Target, a DUF2384 domain-containing protein: MKHIKRYHVQENALMIVEDPGAAYVAGSGYFDFIQLSRSGILKRALLNLSRQLSFSLSELAQVLHISERTLQRYSDDAKLSADTSERAILLSRLYQRGTAVFGDLENFKEWMRTPLPAFNYQLPISLLDTTFGFQLIQDELGRIEHGLFA

Starting design, a 94-residue minibinder: SEEEENEEIEALFQEARKLIFRMFFHMQNGVEEYEEEFEKGRRWYVEIKKNAEKYSFEELREKLEELIEYLEERLEEVEAAAAELKAAQEAEEQ

Predicted starting complex, target first:
């Protein structure tokens, strides 16, 4: 009897940034994210994330709650503070989820920069300066996923 | 390997989602003519996804490729309509 191969749905950890010289962001649980935040993400990893997500320095600074000057003072090998690292991880995970829901990163990037009725015609990216903004976007992603793909 | 086959299937699901979202995005931005075609593709995706574990790898790949071909053809039509809408809007703004 021939063995028939079957597709199996896999629950993979969400991964947004991989850099061989940077802190690992691909953990599968919140305890991994807590420990990574506490130990600190390298500035080099943050800059790689920023490039992948097409964030300007100004936008990145606003999301991270630090000034552009403070961000520029870090060397590439410096570890960021716990608060800054946590916000970078939240940003990374948000974009990974958006990519999974929309099928690619460019679709999600475009959506994040589109004035939308769900956000009173504000750009979703402008809401990322608060944790409430992160939650609003996550909730809308859930509605889109269930409305289109469930 | 089984891992490589699963990765290929996940990529096909992601490609279908990408195409469905592109159609949806244009429809949110004023393209209205294609709701029936969009809904057909969306429901077809959902049916494949719900039944994915019942299919062999080859069956699932073929189903996803057929869906993707349909979506690509419909998206081409939707994008042409979107371009016409954008041109009309720019003409009104002078």
């Amino acid at each position: 009897m021939k063995h028939i191969k079957r597709y199996h749905v896999q629950e993979n950890a969400l991964m947004i940034v991989e850099d061989p010289g940077a802190a690992y962001v691909a953990g599968s649980g919140y305890f991994d994210f807590i420990q990574l935040s506490r130990s600190g993400i390298l500035k080099r990893a943050l800059l790689n994330l920023s490039r992948q997500l097409s964030f300007s320095l100004s936008e990145l600074a606003q999301v991270l709650h630090i000034s552009e000057r403070t961000l520029q003072r870090y060397s590439d090998d410096a570890k960021l503070s716990a608060d800054t690292s946590e916000r970078a991880i939240l940003l990374s995970r948000l974009y990974q989820r958006g990519t999974a829901v929309f099928g690619d990163l460019e679709n999600f990037k475009e959506w994040m920069r589109t004035p939308l009725p769900a956000f009173n015609y504000q750009l979703p990216i402008s809401l990322l300066d608060t944790t409430f903004g992160f939650q609003l976007i996550q909730d809308e992603l859930g509605r889109i996923e269930h409305g289109l793909f469930a | 390997s089984e891992e490589e086959e699963n990765e290929e299937i996940e990529a096909l699901f992601q490609e279908a989602r990408k195409l469905i979202f592109r159609m949806f995005f244009h429809m949110q931005n004023g393209v209205e003519e294609y709701e029936e075609e969009f809904e057909k593709g969306r429901r077809w995706y959902v049916e494949i996804k719900k039944n994915a574990e019942k299919y062999s790898f080859e069956e699932l790949r073929e189903k996803l490729e057929e869906l993707i071909e349909y979506l690509e053809e419909r998206l081409e039509e939707v994008e042409a309509a979107a371009a016409e809408l954008k041109a009309a809007q720019e003409a009104e703004e002078q």

The site has two parts. A largely helical face of the target offers hydrophobic Phe102, Trp111, Ile144, Leu148 and Phe149, bordered by polar Asn107, Glu110 and Glu145, and the binder's first two helices lie against it. The target's N-terminal loop, around Lys5 and Tyr7, meets all three binder helices.

All structures and changes in binding described here are computed, not measured. Each step mutates the template, meaning the best design so far.

## Step 1: Tyr45 to Leu

In silico, affinity declines sharply when Tyr45 is mutated to Leu. This helix 2 position still touches target Phe149, but the binder shifts, losing the salt bridge from its Glu5 to target Lys5 and some packing against target Tyr7 and Val101. The larger ring may help seat this version of the binder. Tyr45 stays.

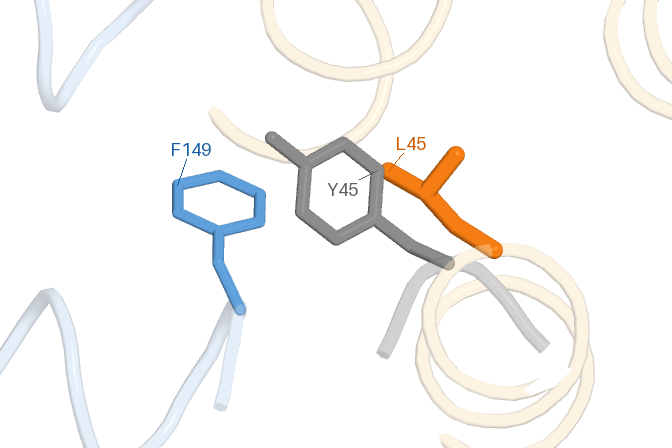
Tyr45 to Leu beside target Phe149, with the old side chain gray, the new one orange and target residues blue. Only one of the repeated predictions is pictured each time, with dashes for its possible hydrogen bonds; the description keeps to bonds found in a majority of the models.

## Step 2: Glu2 to Leu

Judged against the template, Glu2 to Leu confers no real change in predicted binding. At the start of helix 1, glutamate only grazes target His8, and leucine only grazes target Lys5 and Arg6. Binder Asn6 and Phe57 gain packing against the same loop without evident benefit, and the mutation is dropped.

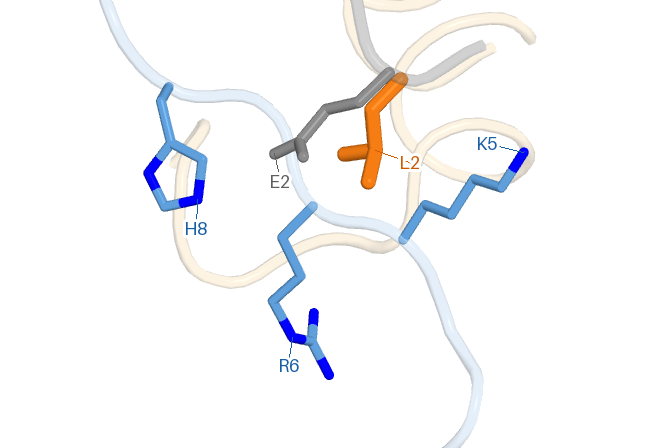
Glu2 to Leu, with target Lys5, Arg6 and His8.

## Step 3: Val46 to Leu

Val46 to Leu, placed in the template, shifts modelled binding unfavorably. Valine on helix 2 touches target Phe149 and Ala150, whereas leucine keeps only Phe149. Binder Arg22 also loses its hydrogen bond to target Asn107. Leucine's shape seems to fit less well, so valine remains.

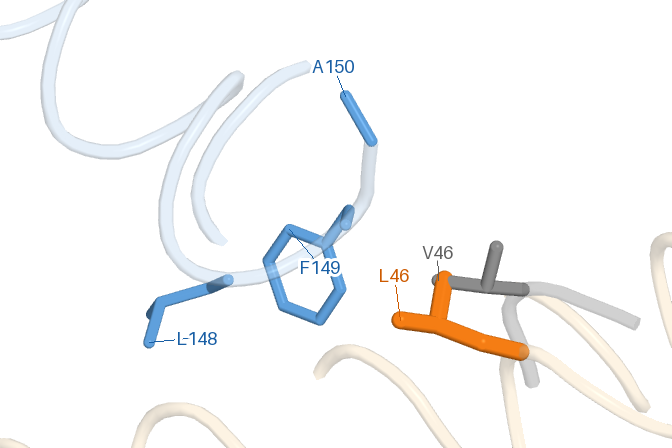
Val46 to Leu, with target Leu148, Phe149 and Ala150.

## Step 4: Phe21 to Met

My read on Phe21 to Met is a large predicted gain in affinity. On helix 1, phenylalanine lies against target Phe102, Asn107 and Trp111, while methionine keeps Phe102 and reaches Ile144 and Phe149. Its flexible chain plausibly follows this hydrophobic surface better than a rigid ring.

Binder Arg17 adds packing against target Phe102 and Gly103, and binder Arg42 gains a hydrogen bond to the backbone of target Leu148, although other contacts with target Asn107 and Ala150 lapse. Met21 enters the template.

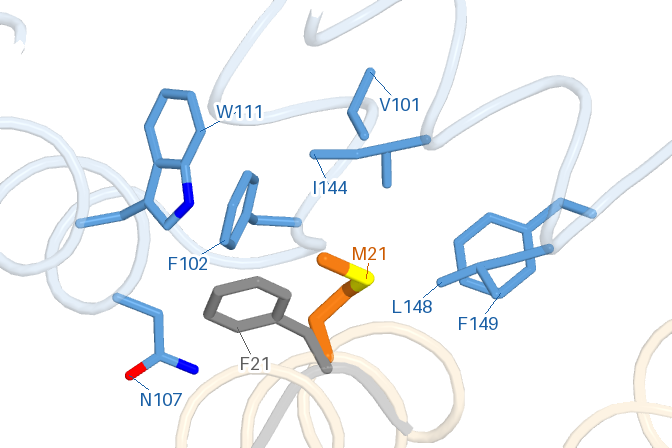
Phe21 to Met among target Phe102, Asn107, Trp111, Ile144 and Phe149.

## Step 5: Met21 to Ile

The computed affinity of the Met21 to Ile variant falls far below the template's. Isoleucine retains target Phe102 and Phe149 but misses Ile144, and packing elsewhere against target Tyr7 and Phe102 thins. Hydrophobicity alone appears insufficient here, with a long, unbranched chain fitting best. Met21 is kept.

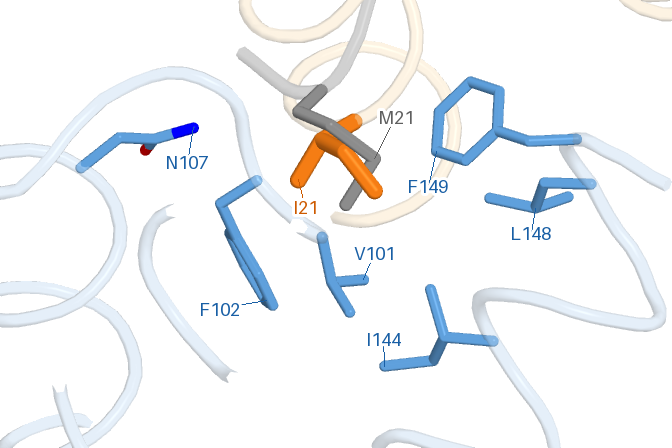
Met21 to Ile, with target Phe102, Ile144 and Phe149.

## Step 6: Arg42 to Lys

Compared with the template, Arg42 to Lys greatly diminishes predicted binding. Lysine preserves the charge on helix 2 and the contact with target Leu148, but not the hydrogen bond to its backbone. Binder Glu10 and Ala52 also stop packing against target Tyr7, so the cost cannot be assigned to that bond alone. The template is unchanged.

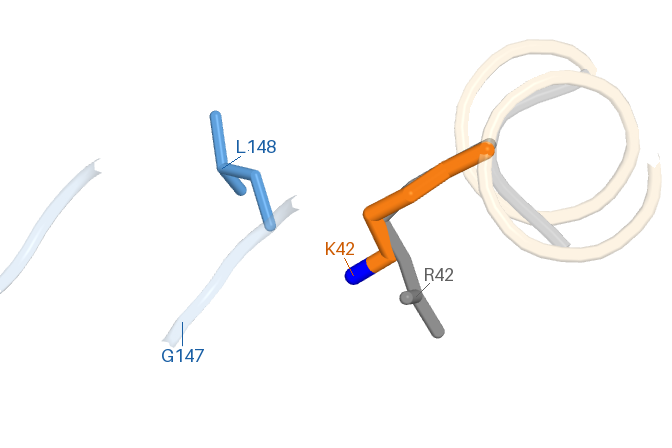
Arg42 to Lys beside target Gly147 and Leu148.

## Step 7: Val46 to Met

Val46 to Met leaves modelled binding about where it was. Either side chain touches target Phe149. The binder repositions, bringing its Met21 against target Leu148 while helix 1 loses packing with target Tyr7. These changes may offset each other, and valine stays.

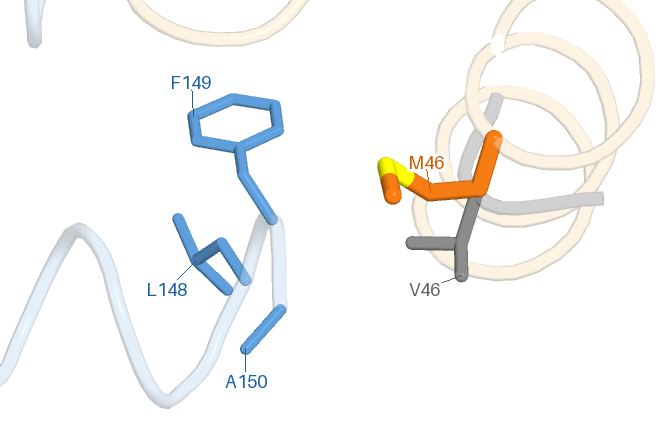
Val46 to Met, with target Leu148, Phe149 and Ala150.

## Step 8: Ile9 to Tyr

For Ile9 to Tyr, the prediction suggests no real difference in affinity. Isoleucine on helix 1 rests against target Tyr7, while tyrosine finds no lasting partner. The binder moves, and its Glu10, Phe13 and Ala52 also lose their packing there, which suggests that this cluster contributes little. The mutation is not kept.

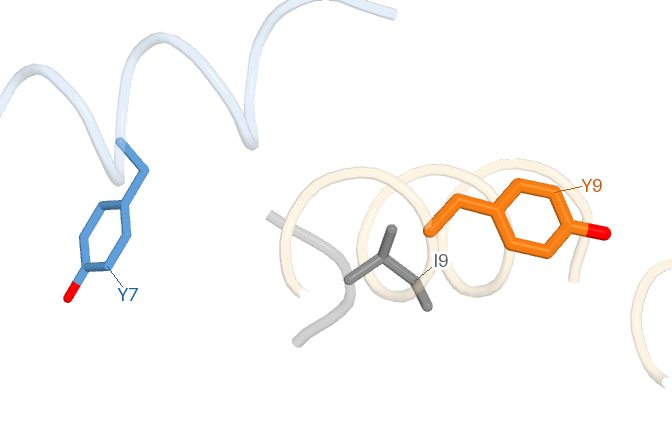
Ile9 to Tyr, with target Tyr7.

## Step 9: Arg17 to Phe

In silico, the Arg17 to Phe variant's affinity drops steeply. From helix 1, arginine forms a salt bridge with target Glu145, hydrogen bonds to the backbone of target Val101, and lies along the target's Val101, Phe102, Gly103 and Phe149. The variant cannot be placed reliably, so its contacts are unknown. A phenyl ring can supply neither polar interaction, which probably explains the loss. Arg17 stays.

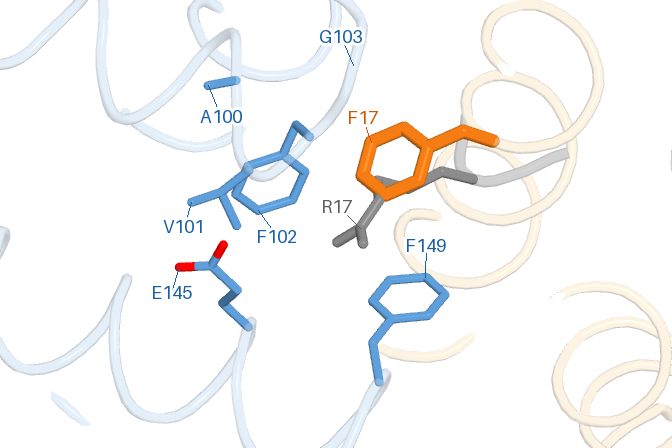
Arg17 to Phe, with target Val101, Phe102, Gly103, Glu145 and Phe149.

## Step 10: Val46 to Gln

Judged against the template, Val46 to Gln weakens predicted binding. Glutamine still touches target Phe149 and adds a hydrogen bond to its backbone, but contacts elsewhere with target Arg6, Tyr7 and Val101 are lost. The new bond may not repay those losses or the cost of stripping water from an amide. Valine is retained.

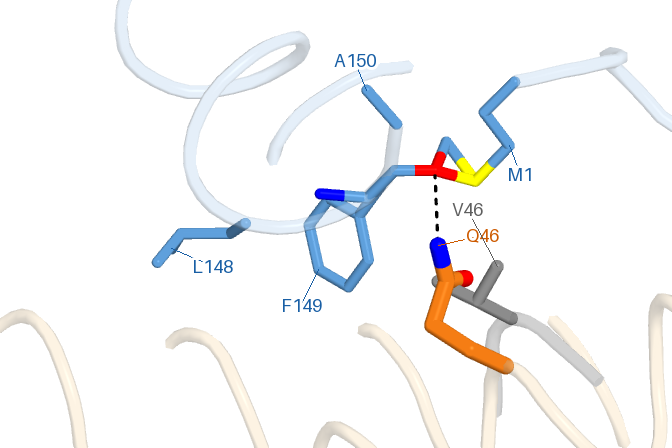
Val46 to Gln, with target Leu148, Phe149 and Ala150.

## Step 11: Asn29 to Lys

Asn29 to Lys shifts computed binding favorably. Late in helix 1, asparagine only brushes target Thr114 and Pro115. Lysine settles against Thr114, and binder Gln28 gains contact with target Leu116. The longer reach probably helps, and the positive charge may suit nearby target Glu110. Lys29 joins the template.

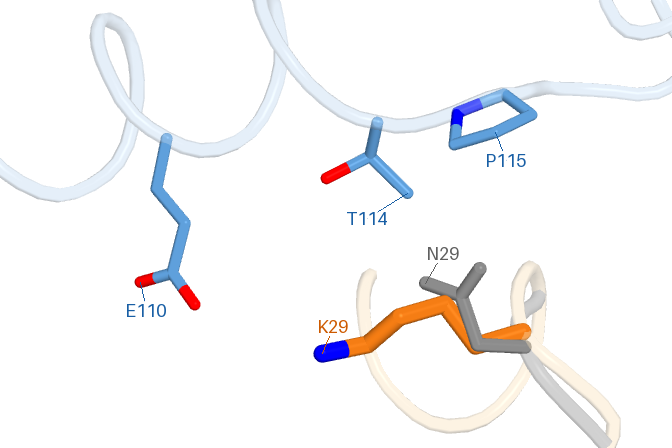
Asn29 to Lys, with target Glu110, Thr114 and Pro115.

## Step 12: Trp44 to Glu

My read on Trp44 to Glu is probably no difference in predicted affinity. Neither residue makes a persistent target contact from this helix 2 position, which may be why so drastic a chemical change is tolerated. Trp44 remains.

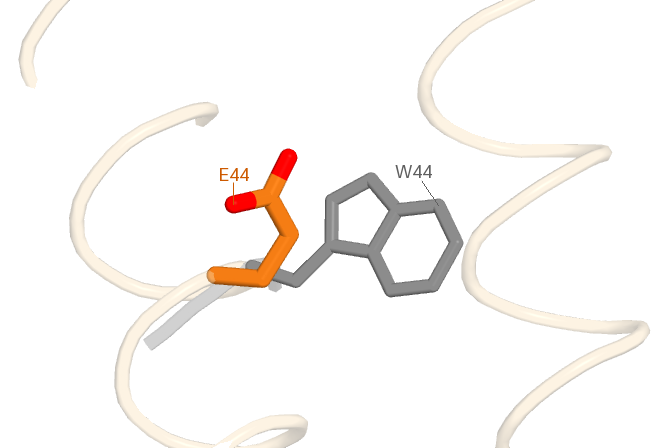
Trp44 to Glu, with no target residue near enough to draw.

## Step 13: Phe25 to Ile and Arg42 to Pro

With Phe25 to Ile and Arg42 to Pro together, computed affinity improves over the template. On helix 1, isoleucine keeps target Glu110 and Trp111 and trades Thr114 for Phe102 and Asn107. Proline still touches target Leu148 but lacks arginine's hydrogen bond, so that bond appears dispensable in this setting.

Binder Met21 exchanges target Ile144 for Leu148, the backbone of binder Lys18 regains its hydrogen bond to target Asn107, and binder Gln28 loses its bond to target Trp111. Neither mutation is tested alone, so the gain belongs to the pair. Both are carried forward.

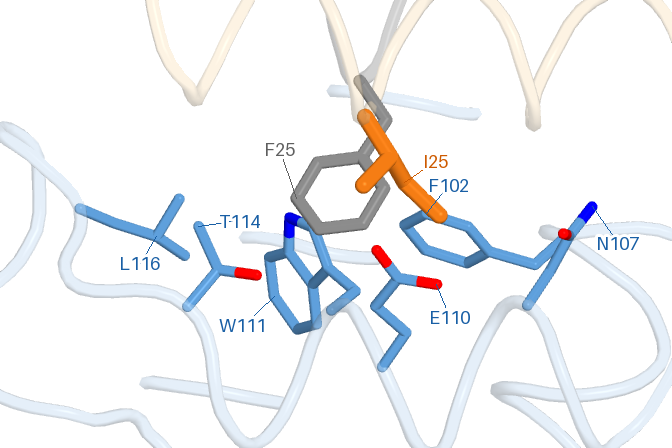
Phe25 to Ile among target Phe102, Asn107, Glu110, Trp111 and Thr114.

## Step 14: Tyr45 to Leu

Against the current template, Tyr45 to Leu confers no appreciable change in predicted binding. Contact with target Phe149 persists and the binder again shifts, losing helix 1 packing against target Tyr7. The mutations adopted since step 1 may cushion the change, though the contacts do not explain the difference. Tyr45 stays.

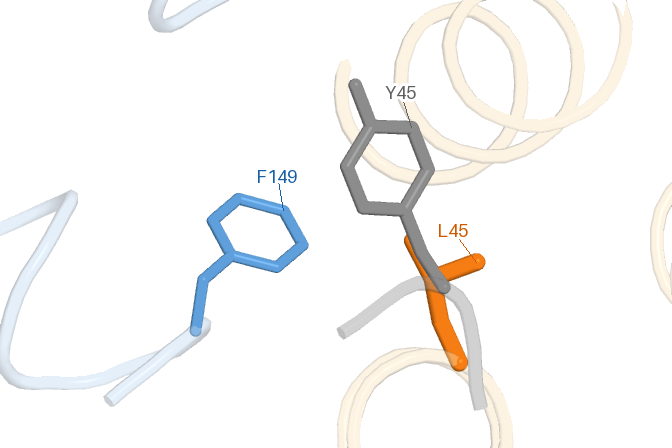
Tyr45 to Leu beside target Phe149.

## Step 15: Lys18 to Thr and Lys49 to Ala

Lys18 to Thr and Lys49 to Ala together leave modelled binding about where it was. On helix 1, threonine preserves lysine's contacts with target Gly103, Asp104 and Asn107 and adds a hydrogen bond to the Gly103 backbone. On helix 2, alanine gives up target Val9, and packing against target Tyr7 also recedes. The effects may cancel or may each be small, and neither mutation is adopted.

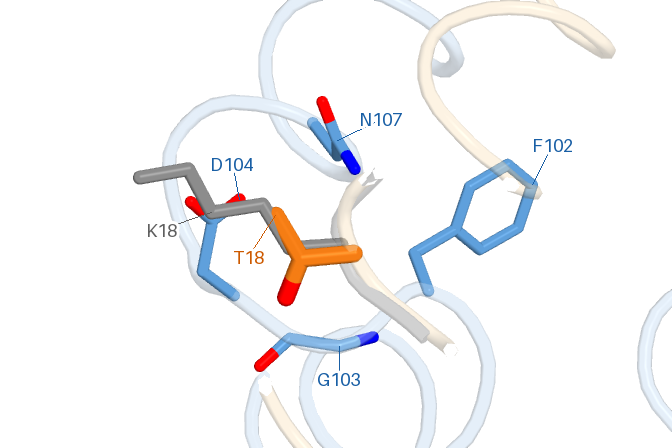
Lys18 to Thr, with target Phe102, Gly103, Asp104 and Asn107.

## The resulting design

The best design overall comes from step 13: SEEEENEEIEALFQEARKLIMRMFIHMQKGVEEYEEEFEKGPRWYVEIKKNAEKYSFEELREKLEELIEYLEERLEEVEAAAAELKAAQEAEEQ

It carries Phe21 to Met, Phe25 to Ile, Asn29 to Lys and Arg42 to Pro. It is predicted to bind far better than the starting design, and its interface is modelled with confidence.

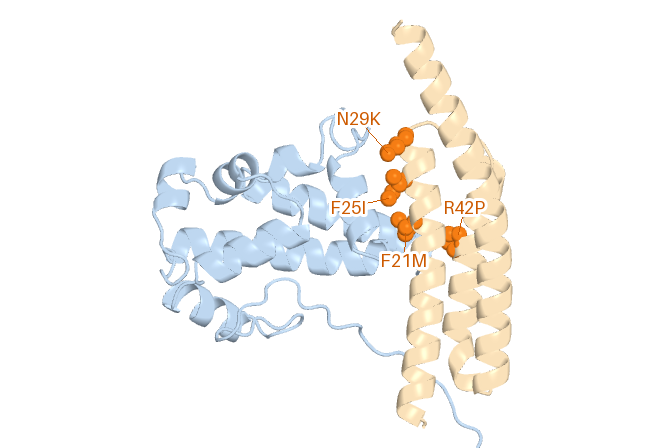
The final complex, with the target pale blue, the binder pale orange and side chains that differ from the start as orange spheres.

## What this target wants

The predictions favor a binder whose first helix fits closely against the hydrophobic surface around target Phe102, Leu148 and Phe149. The clearest preferences are flexible methionine at binder position 21, over phenylalanine or isoleucine, and arginine at 17, which combines packing with a salt bridge to target Glu145. Lysine is favored at 29, where it pairs with target Glu110 in the final model. Binder Ile25 and Pro42 are supported only together.

On helix 2, the predictions favor keeping Val46 against target Phe149, with methionine tolerated, and Tyr45 is safer than leucine, whose cost depends on the template. They argue against phenylalanine at 17, lysine at 42, and leucine or glutamine at 46. Mutations at binder positions 2 and 9, near the target's N-terminal loop, and at 44, off the interface, bring no predicted gain. An added hydrogen bond does not guarantee one either, and close fit on the helical face appears to matter more.